The target is an EVE domain-containing protein from Devosia.

Target sequence: MATPTCWIGVAAAAHVRVGRQQGFVMFAHGKHSAVKRLQPGDAFAYYSPTETLGGKDAVRRFTAIGTIAEGAPEPSAMMGTTEAWMRRAHYLDAQEADIYLLLPQLDFVSDPGHWGMYFRKSLFSVSAADFSRIAAAMGVGQHFNFGD

Starting nanobody, numbered sequentially along its chain: QVQLQESGGGLVQAGGSLRLSCAASGRTSSLETMGWFRQAPGKEREFVATIILDDGFTYYTDSVKGRFTISRDNAKNTVYLQMNSLKPDDTAVYYCAADEDDMYYFTESDQWLYWGQGTQVTVSS

The two are predicted to dock like this:
Amino acid sequence: MATPTCWIGVAAAAHVRVGRQQGFVMFAHGKHSAVKRLQPGDAFAYYSPTETLGGKDAVRRFTAIGTIAEGAPEPSAMMGTTEAWMRRAHYLDAQEADIYLLLPQLDFVSDPGHWGMYFRKSLFSVSAADFSRIAAAMGVGQHFNFGD
Amino acid sequence: QVQLQESGGGLVQAGGSLRLSCAASGRTSSLETMGWFRQAPGKEREFVATIILDDGFTYYTDSVKGRFTISRDNAKNTVYLQMNSLKPDDTAVYYCAADEDDMYYFTESDQWLYWGQGTQVTVSS
């Protein structure tokens, strides 16, 4: 069985909350090519630098975590300006995790003094090992069992 | 590496129009996103508009919606900002920006990798 891809999506916490409440993920502001990269069974975690886009209310936490559900990408009118795309997702009941407590453990953050650079992309993959560390910090490590 | 060159700025009366251009050169095949920022004297550089080059997704700051249109000509590696119904408050140096990624936080100037030198737009009352 192929190992699922583990994704980090960057989004404002307010946007993550909408997706969690309605059972979907949207990455890169609904760009179709972003959601096409996802496959059912893939794992995802959202990292939120701020509460709102363009706001200064810092969050700096992993704010949601789950898996991509069965089904194809679906159009959504959530953005209100252009066609946006989403995928259905299964969100876990998890606690948020402060990035500063995770930085020493994350292999993809090879320079912790400049860690913000690793979160510029709106959607990127990480190792199963790093994803497991995030999941453990969010209190749901037992839900993710990736073969080594 | 990528270089950006803005053009089309100038002096215009309120209610008038200008079209800004930003030509990209160098390793332009790596670019995913281009956009415009502006900076008025004594103020922070602020986001104006962005476009995703492969699919044409656009986003505008609220104060320019309905008046400004960002567009692209991928064959010329150029983006445009059509500015209509200009107001004195639009007076600023306009900077072109570009990046190799589609960033969620495109409204934040520190997220952008490449920058032009800027072009002055002055709107007289």

All structures and changes in binding described here come from computation, not measurement.

## Design 1: Tyr104Phe

Tyr104Phe, in the binder's CDR3, is predicted to be helpful relative to the starting design. The tyrosine lies against target Val10, Ala11, Ala12, His29, Leu53 and Ser122, with hydrogen bonds to Ala12, His15 and His29. Phenylalanine gives up those bonds but stays against Val10, Ala11, Ala12 and Leu53, adding contact with Pro49 and a backbone hydrogen bond to Arg120.

Binder Tyr59 and Phe106 now reach target Leu53, while binder Tyr105 loses its hydrogen bonds to target Thr50. This largely nonpolar patch seems to suit a ring without a hydroxyl. Phe104 is carried forward.

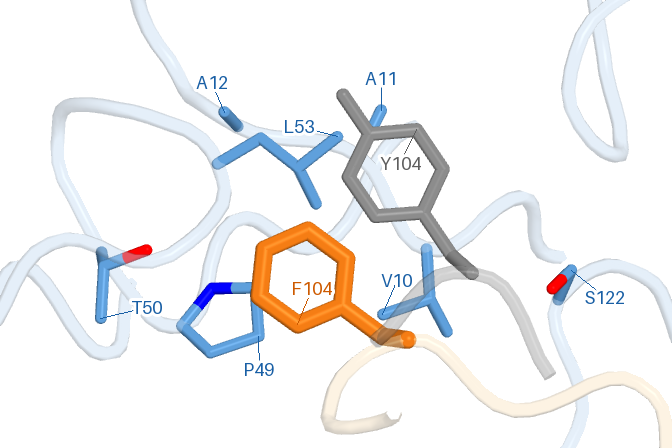
Tyr104Phe, with the old side chain gray, the new one orange, and target residues including Val10, Ala12, Pro49 and Leu53 blue. In every panel, a dashed line is a polar contact in that particular model; the text goes by what most predictions agree on, which may be fewer bonds.

## Design 2: Asp54Asn/Tyr105Lys

Asp54Asn/Tyr105Lys ranks lower than the best design so far and is dropped. Beforehand, Asp54 in CDR2 only grazes target Lys31 and Ser33, and Tyr105 in CDR3 rests on target Pro49. The variant cannot be placed reliably, so its contacts are unknown. Losing either an acid near a lysine or a ring against a proline could be responsible.

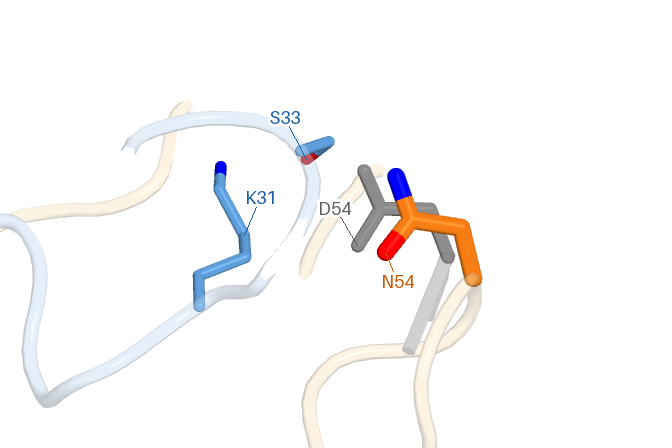
Asp54Asn beside target Lys31 and Ser33.

## Design 3: Asp102Tyr

With Asp102Tyr, predicted binding is reduced. This CDR3 aspartate forms a salt bridge with target Lys31 and hydrogen-bonds to His29, while its backbone pairs with Ser122. The tyrosine variant has no dependable modelled position, but a bulky neutral ring cannot replace the charge pair, which may explain the loss. Asp102 stays.

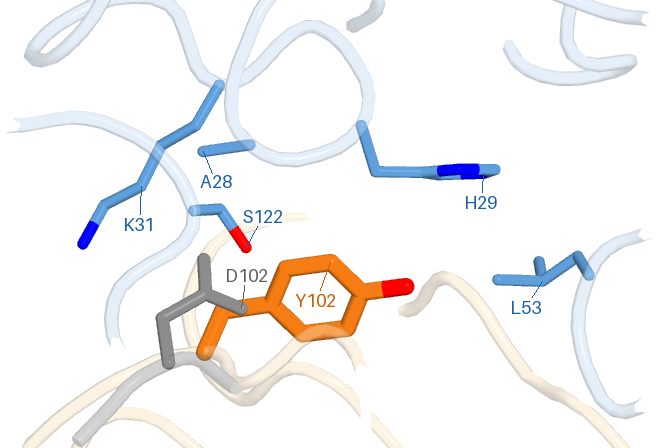
Asp102Tyr with target His29, Lys31 and Ser122.

## Design 4: Phe106Tyr/Gln111Glu

Phe106Tyr/Gln111Glu is expected to hurt greatly and is not kept. In the best design so far, these CDR3 residues have separate jobs: Phe106 leans on target Leu53, and Gln111 makes a backbone hydrogen bond to target Arg120. The substitutions add a hydroxyl and a negative charge, respectively. How the variant sits is uncertain, and this design alone cannot separate their effects.

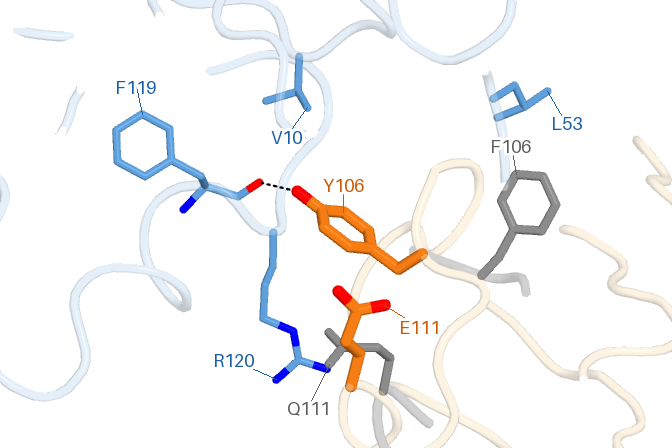
Phe106Tyr/Gln111Glu with target Val10, Leu53, Phe119 and Arg120.

## Design 5: Tyr59His/Tyr105Phe

Under Tyr59His/Tyr105Phe, the modelled interaction gets much weaker. Tyr59 in CDR2 normally covers target Leu53, and Tyr105 meets target Pro49. Histidine is smaller and more polar than tyrosine, so it may be a poorer partner for leucine, whereas phenylalanine preserves the ring. With no trustworthy structure for the variant, that remains a guess. The pair is discarded.

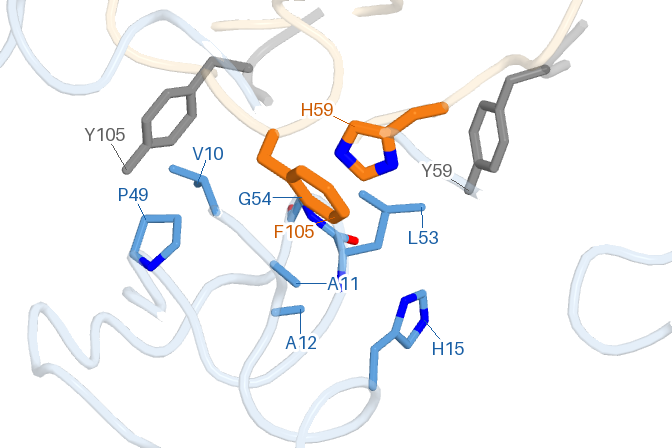
Tyr59His/Tyr105Phe with target residues including Pro49, Leu53 and Gly54.

## Design 6: Phe106Tyr

Phe106Tyr on its own ranks far lower, so the drop in design 4 does not require Gln111Glu. The only addition is a hydroxyl on the ring that touches target Leu53. Burying a hydroxyl without a hydrogen-bond partner is costly and could be the cause, though the new arrangement is too uncertain to confirm it. Phe106 is retained.

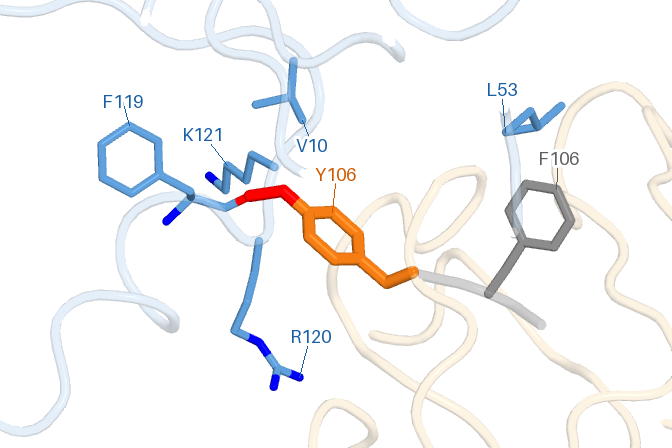
Phe106Tyr near target Val10, Leu53, Phe119 and Arg120.

## Design 7: Phe104Tyr/Gln111Glu

Phe104Tyr/Gln111Glu is predicted to be very harmful and is set aside. It returns the hydroxyl to the ring lying on target Val10, Ala11, Ala12, Pro49 and Leu53, and puts an acid at the position bonded to target Arg120. No clear binding geometry emerges. The result agrees with design 1, but glutamate may add to the loss.

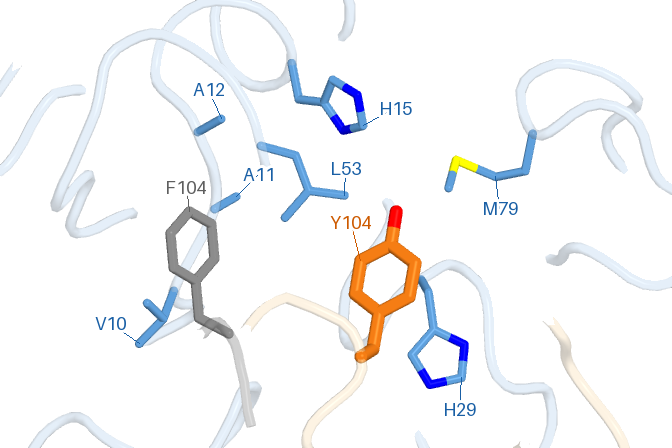
Phe104Tyr, laid onto the earlier design's pose, with target Val10, Ala12, His15, His29 and Leu53.

## Design 8: Met103Phe/Tyr105Phe

With Met103Phe/Tyr105Phe, predicted binding is improved. Both CDR3 positions keep their partners, 103 against target Arg120 and 105 against target Pro49, and binder Asp54 gains a hydrogen bond to target Ser33.

A flat ring may cover arginine better than flexible methionine does, and the hydroxyl at 105 may be dispensable now that the Thr50 bonds are gone. Neither substitution is isolated, although tolerance of Phe105 here casts suspicion on His59 in design 5. Both are carried forward.

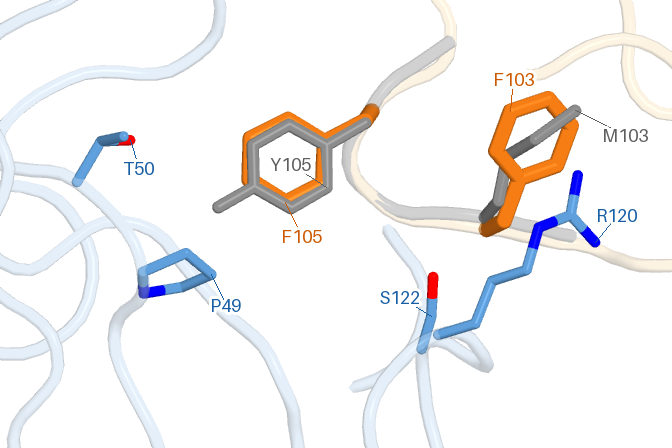
Met103Phe/Tyr105Phe with target Pro49, Thr50, Arg120 and Ser122.

## Design 9: Asp99Arg/Thr107Lys

Asp99Arg/Thr107Lys, both in CDR3, is expected to hurt. Asp99 forms a salt bridge with target Arg120, whereas arginine finds no lasting partner. Lys107 touches target Gly54 and hydrogen-bonds to its backbone, where threonine only brushes it.

New salt bridges appear elsewhere, from binder Glu32 to target Lys121 and binder Asp54 to target Lys31, and binder Asp102 rearranges its bonding to target Ser122. Reversing a charge beside Arg120 plausibly outweighs the gains. Neither substitution is kept.

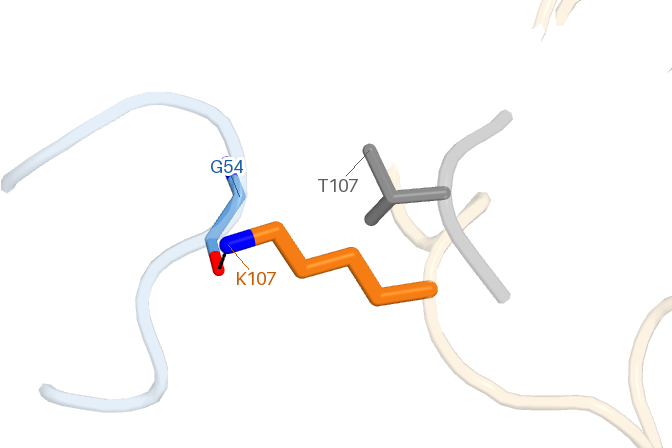
Thr107Lys beside target Gly54.

## Design 10: Phe103Leu

Phe103Leu ranks far below the best design so far. Phenylalanine lies against target Arg120, but leucine makes only glancing contact with His29, Arg120 and Ser122, and neighbouring binder Asp102 loses a hydrogen bond to Ser122. Hydrophobicity alone therefore seems insufficient, and the broad aromatic face probably matters. Phe103 stays.

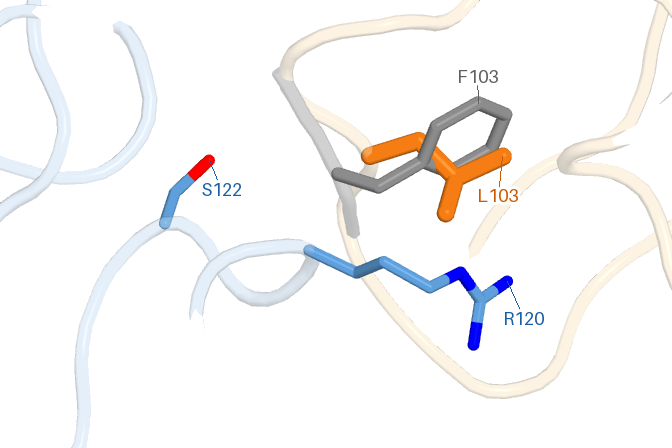
Phe103Leu with target Arg120 and Ser122.

## Design 11: Ile52Asp/Gln111Lys

Ile52Asp/Gln111Lys makes the modelled interaction stronger. In CDR2, Ile52 hardly reaches target His29 and Lys31, while aspartate sits against the histidine and forms a salt bridge with the lysine. Lys111 keeps glutamine's backbone hydrogen bond to target Arg120.

Binder Asp102 also gains contact with target Ala28, and binder Phe104 loses its backbone bond to Arg120. The new charge pair is an appealing explanation, but a contribution from Lys111 cannot be excluded. Both substitutions are carried forward.

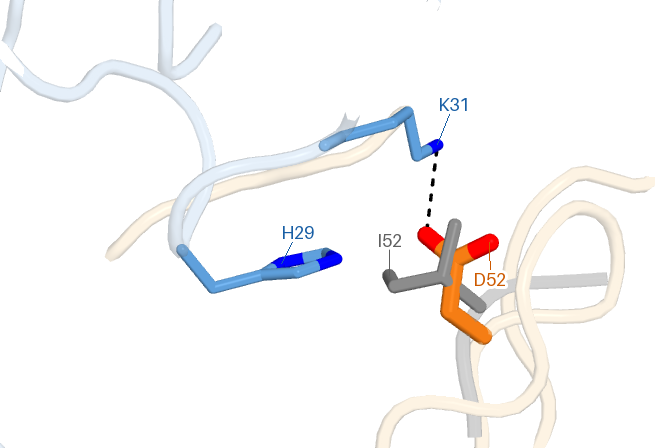
Ile52Asp with target His29 and Lys31.

## Design 12: Glu32Tyr/Tyr59Ile

For Glu32Tyr/Tyr59Ile, predicted binding is sharply reduced. Glu32 in CDR1 has a salt bridge to target Lys31, which tyrosine replaces with faint contact to Lys31 and Ser33. Position 59 leaves target Leu53 for His29. Nearby, binder Asp54 and Asp55 lose their hydrogen bonds to target Ser33 and His29, although binder Phe57 gains contacts. Either substitution could drive the loss, and both are dropped.

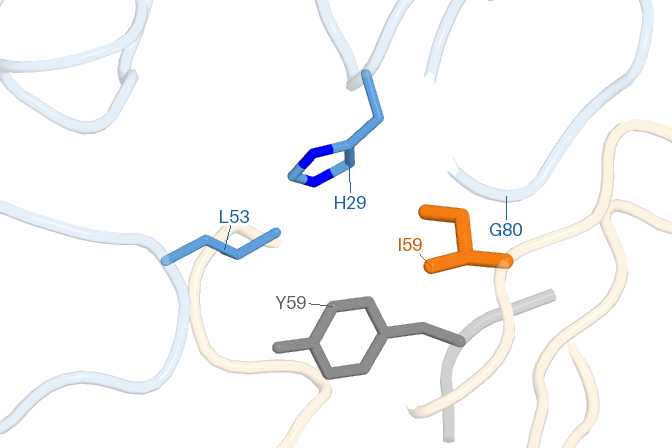
Tyr59Ile with target His29, Leu53 and Gly80.

## Design 13: Asp54Ser/Asp101Ser

Asp54Ser/Asp101Ser is predicted to be harmful. Asp54 hydrogen-bonds to target Ser33, while Asp101 in CDR3 forms a salt bridge with target Arg120 and touches Lys121. Ser54 merely skims Lys31, and Ser101 scarcely meets Arg120 and Lys121. Short, neutral side chains probably serve this basic surface less well, though the share of each is unknown. Both aspartates remain.

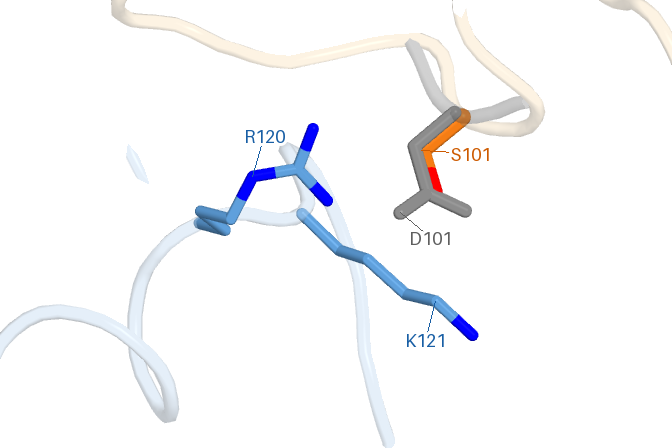
Asp101Ser with target Arg120 and Lys121.

## Design 14: Asp52Tyr

Asp52Tyr is expected to hurt considerably. Tyrosine stays against target His29 and even hydrogen-bonds to it, but the salt bridge from position 52 to target Lys31 disappears. Binder Asp54 picks up that lysine, while binder Asp55 loses its bond to His29 and Asp102 leaves target Ala28. This single substitution suggests that a small acid fits here much better than a large ring. Asp52 is kept.

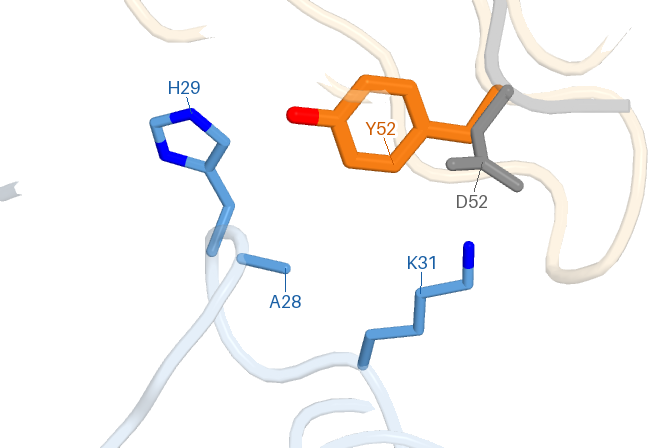
Asp52Tyr with target Ala28, His29 and Lys31.

## Design 15: Lys111Arg

Lys111Arg leaves predicted binding essentially unchanged. Both residues are positively charged and make the same backbone hydrogen bond to target Arg120. A contact made through the main chain is presumably insensitive to so conservative an exchange. The best design so far keeps Lys111.

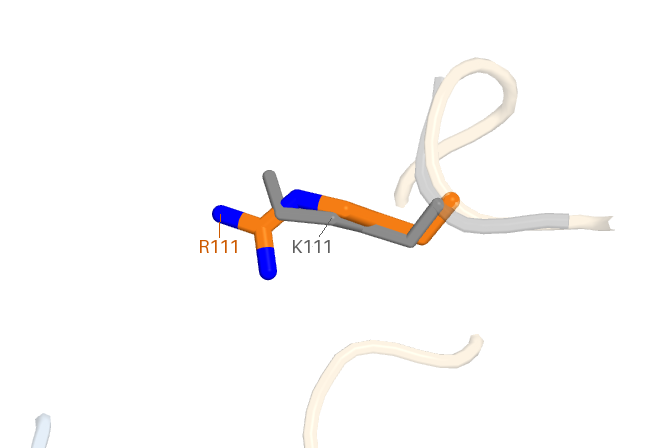
Lys111Arg, with no target residue close enough to be drawn.

## Design 16: Phe104Gly

With Phe104Gly, the modelled interaction becomes far weaker. Glycine removes the entire side chain that covers target Val10, Ala11, Ala12, Pro49 and Leu53, and the binder no longer takes a well-defined position. Lost nonpolar packing is the likely cause, perhaps compounded by a more flexible loop. Phe104 stays.

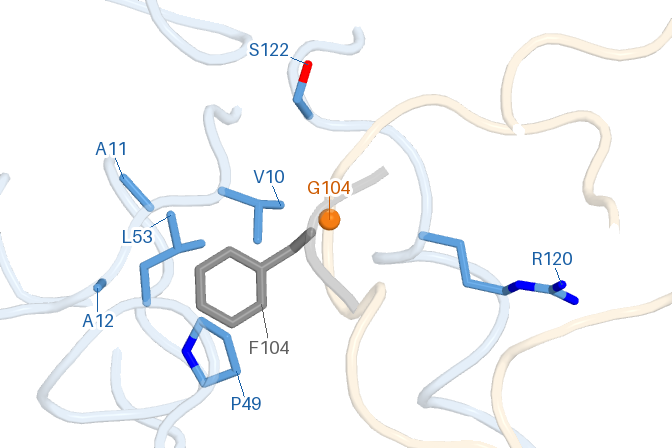
Phe104Gly with target residues including Val10, Ala11, Ala12, Pro49 and Leu53.

## Design 17: Asp101Gly/Phe104Tyr

Asp101Gly/Phe104Tyr ranks lower and is not adopted. Glycine forfeits the salt bridge to target Arg120 and the contact with Lys121. Tyr104 preserves the ring's packing and adds hydrogen bonds to target Thr50 and the Arg120 backbone, while binder Asp102 loses a bond to target Ser122. The new bonds apparently do not compensate, and designs 1 and 13 give reason to suspect both substitutions.

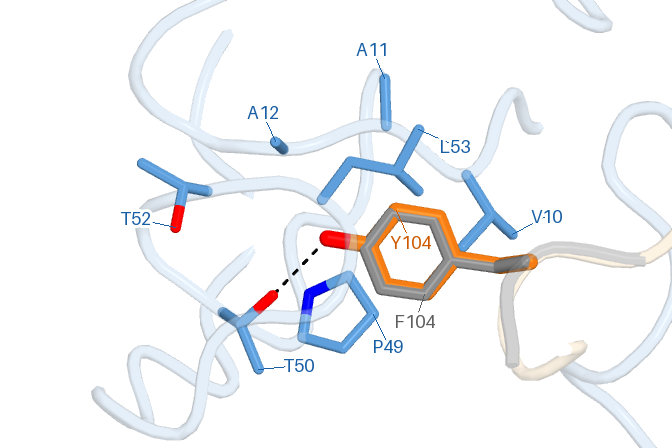
Phe104Tyr with target Val10, Ala12, Pro49, Thr50 and Leu53.

## Design 18: Asp102Ile/Phe104Asp

Asp102Ile/Phe104Asp is predicted to be severely harmful. Isoleucine loses the contact with target Ala28 and the backbone bonds to Ser122, and only just reaches Arg120. Asp104 still touches target Val10, Ala11 and Pro49 and bonds to the Ala12 backbone, but leaves Leu53. Binder Asp101 and Phe103 also lose their hold on Arg120. A charge on the nonpolar patch and a disturbed loop may both contribute. Neither substitution is kept.

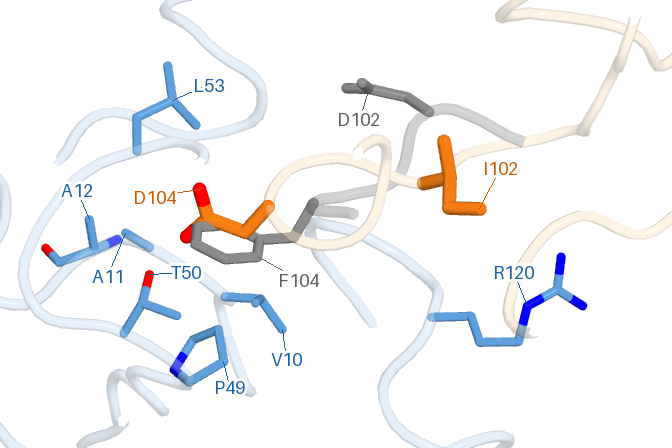
Asp102Ile/Phe104Asp with target Val10, Ala12, Pro49, Leu53 and Arg120.

## The final design and what the target favors

Design 11 is the best overall. It carries Ile52Asp/Met103Phe/Tyr104Phe/Tyr105Phe/Gln111Lys, ranks far higher than the starting nanobody, and has a confidently predicted interface.

Final sequence: QVQLQESGGGLVQAGGSLRLSCAASGRTSSLETMGWFRQAPGKEREFVATIDLDDGFTYYTDSVKGRFTISRDNAKNTVYLQMNSLKPDDTAVYYCAADEDDFFFFTESDKWLYWGQGTQVTVSS

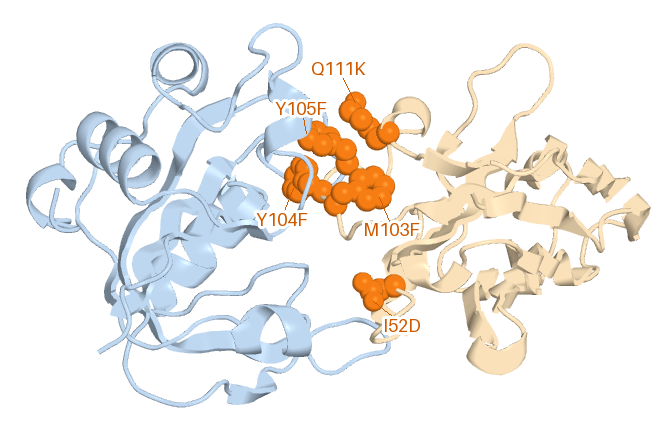
The final complex, with the target pale blue, the binder pale orange, and side chains that differ from the start as orange spheres.

The predictions favor a run of phenylalanines in the binder's CDR3: Phe103 against target Arg120, Phe104 on the patch formed by Val10, Ala11, Ala12, Pro49 and Leu53, Phe105 on Pro49, and Phe106 on Leu53. Single substitutions support the choices at 103, 104 and 106. The evidence for Phe105, and for binder Tyr59 on Leu53, comes only from paired changes.

Around these rings, the predictions favor acids facing the target's basic and polar residues. Binder Glu32 and Asp52 pair with target Lys31, binder Asp99 and Asp101 pair with target Arg120, and binder Asp54 and Asp55 hydrogen-bond to target Ser33 and His29. Binder Asp102 holds target Ser122 through its backbone. Of these acids, only Asp52 and Asp102 are tested alone. Binder position 111 also acts through its backbone and accepts lysine or arginine about equally.

The predictions disfavor adding a hydroxyl at binder position 104 or 106, removing the ring at 103 or 104, and placing a bulky neutral residue at 52 or 102. They also argue against giving up the salt bridges to target Lys31 and Arg120, even when new hydrogen bonds appear in exchange.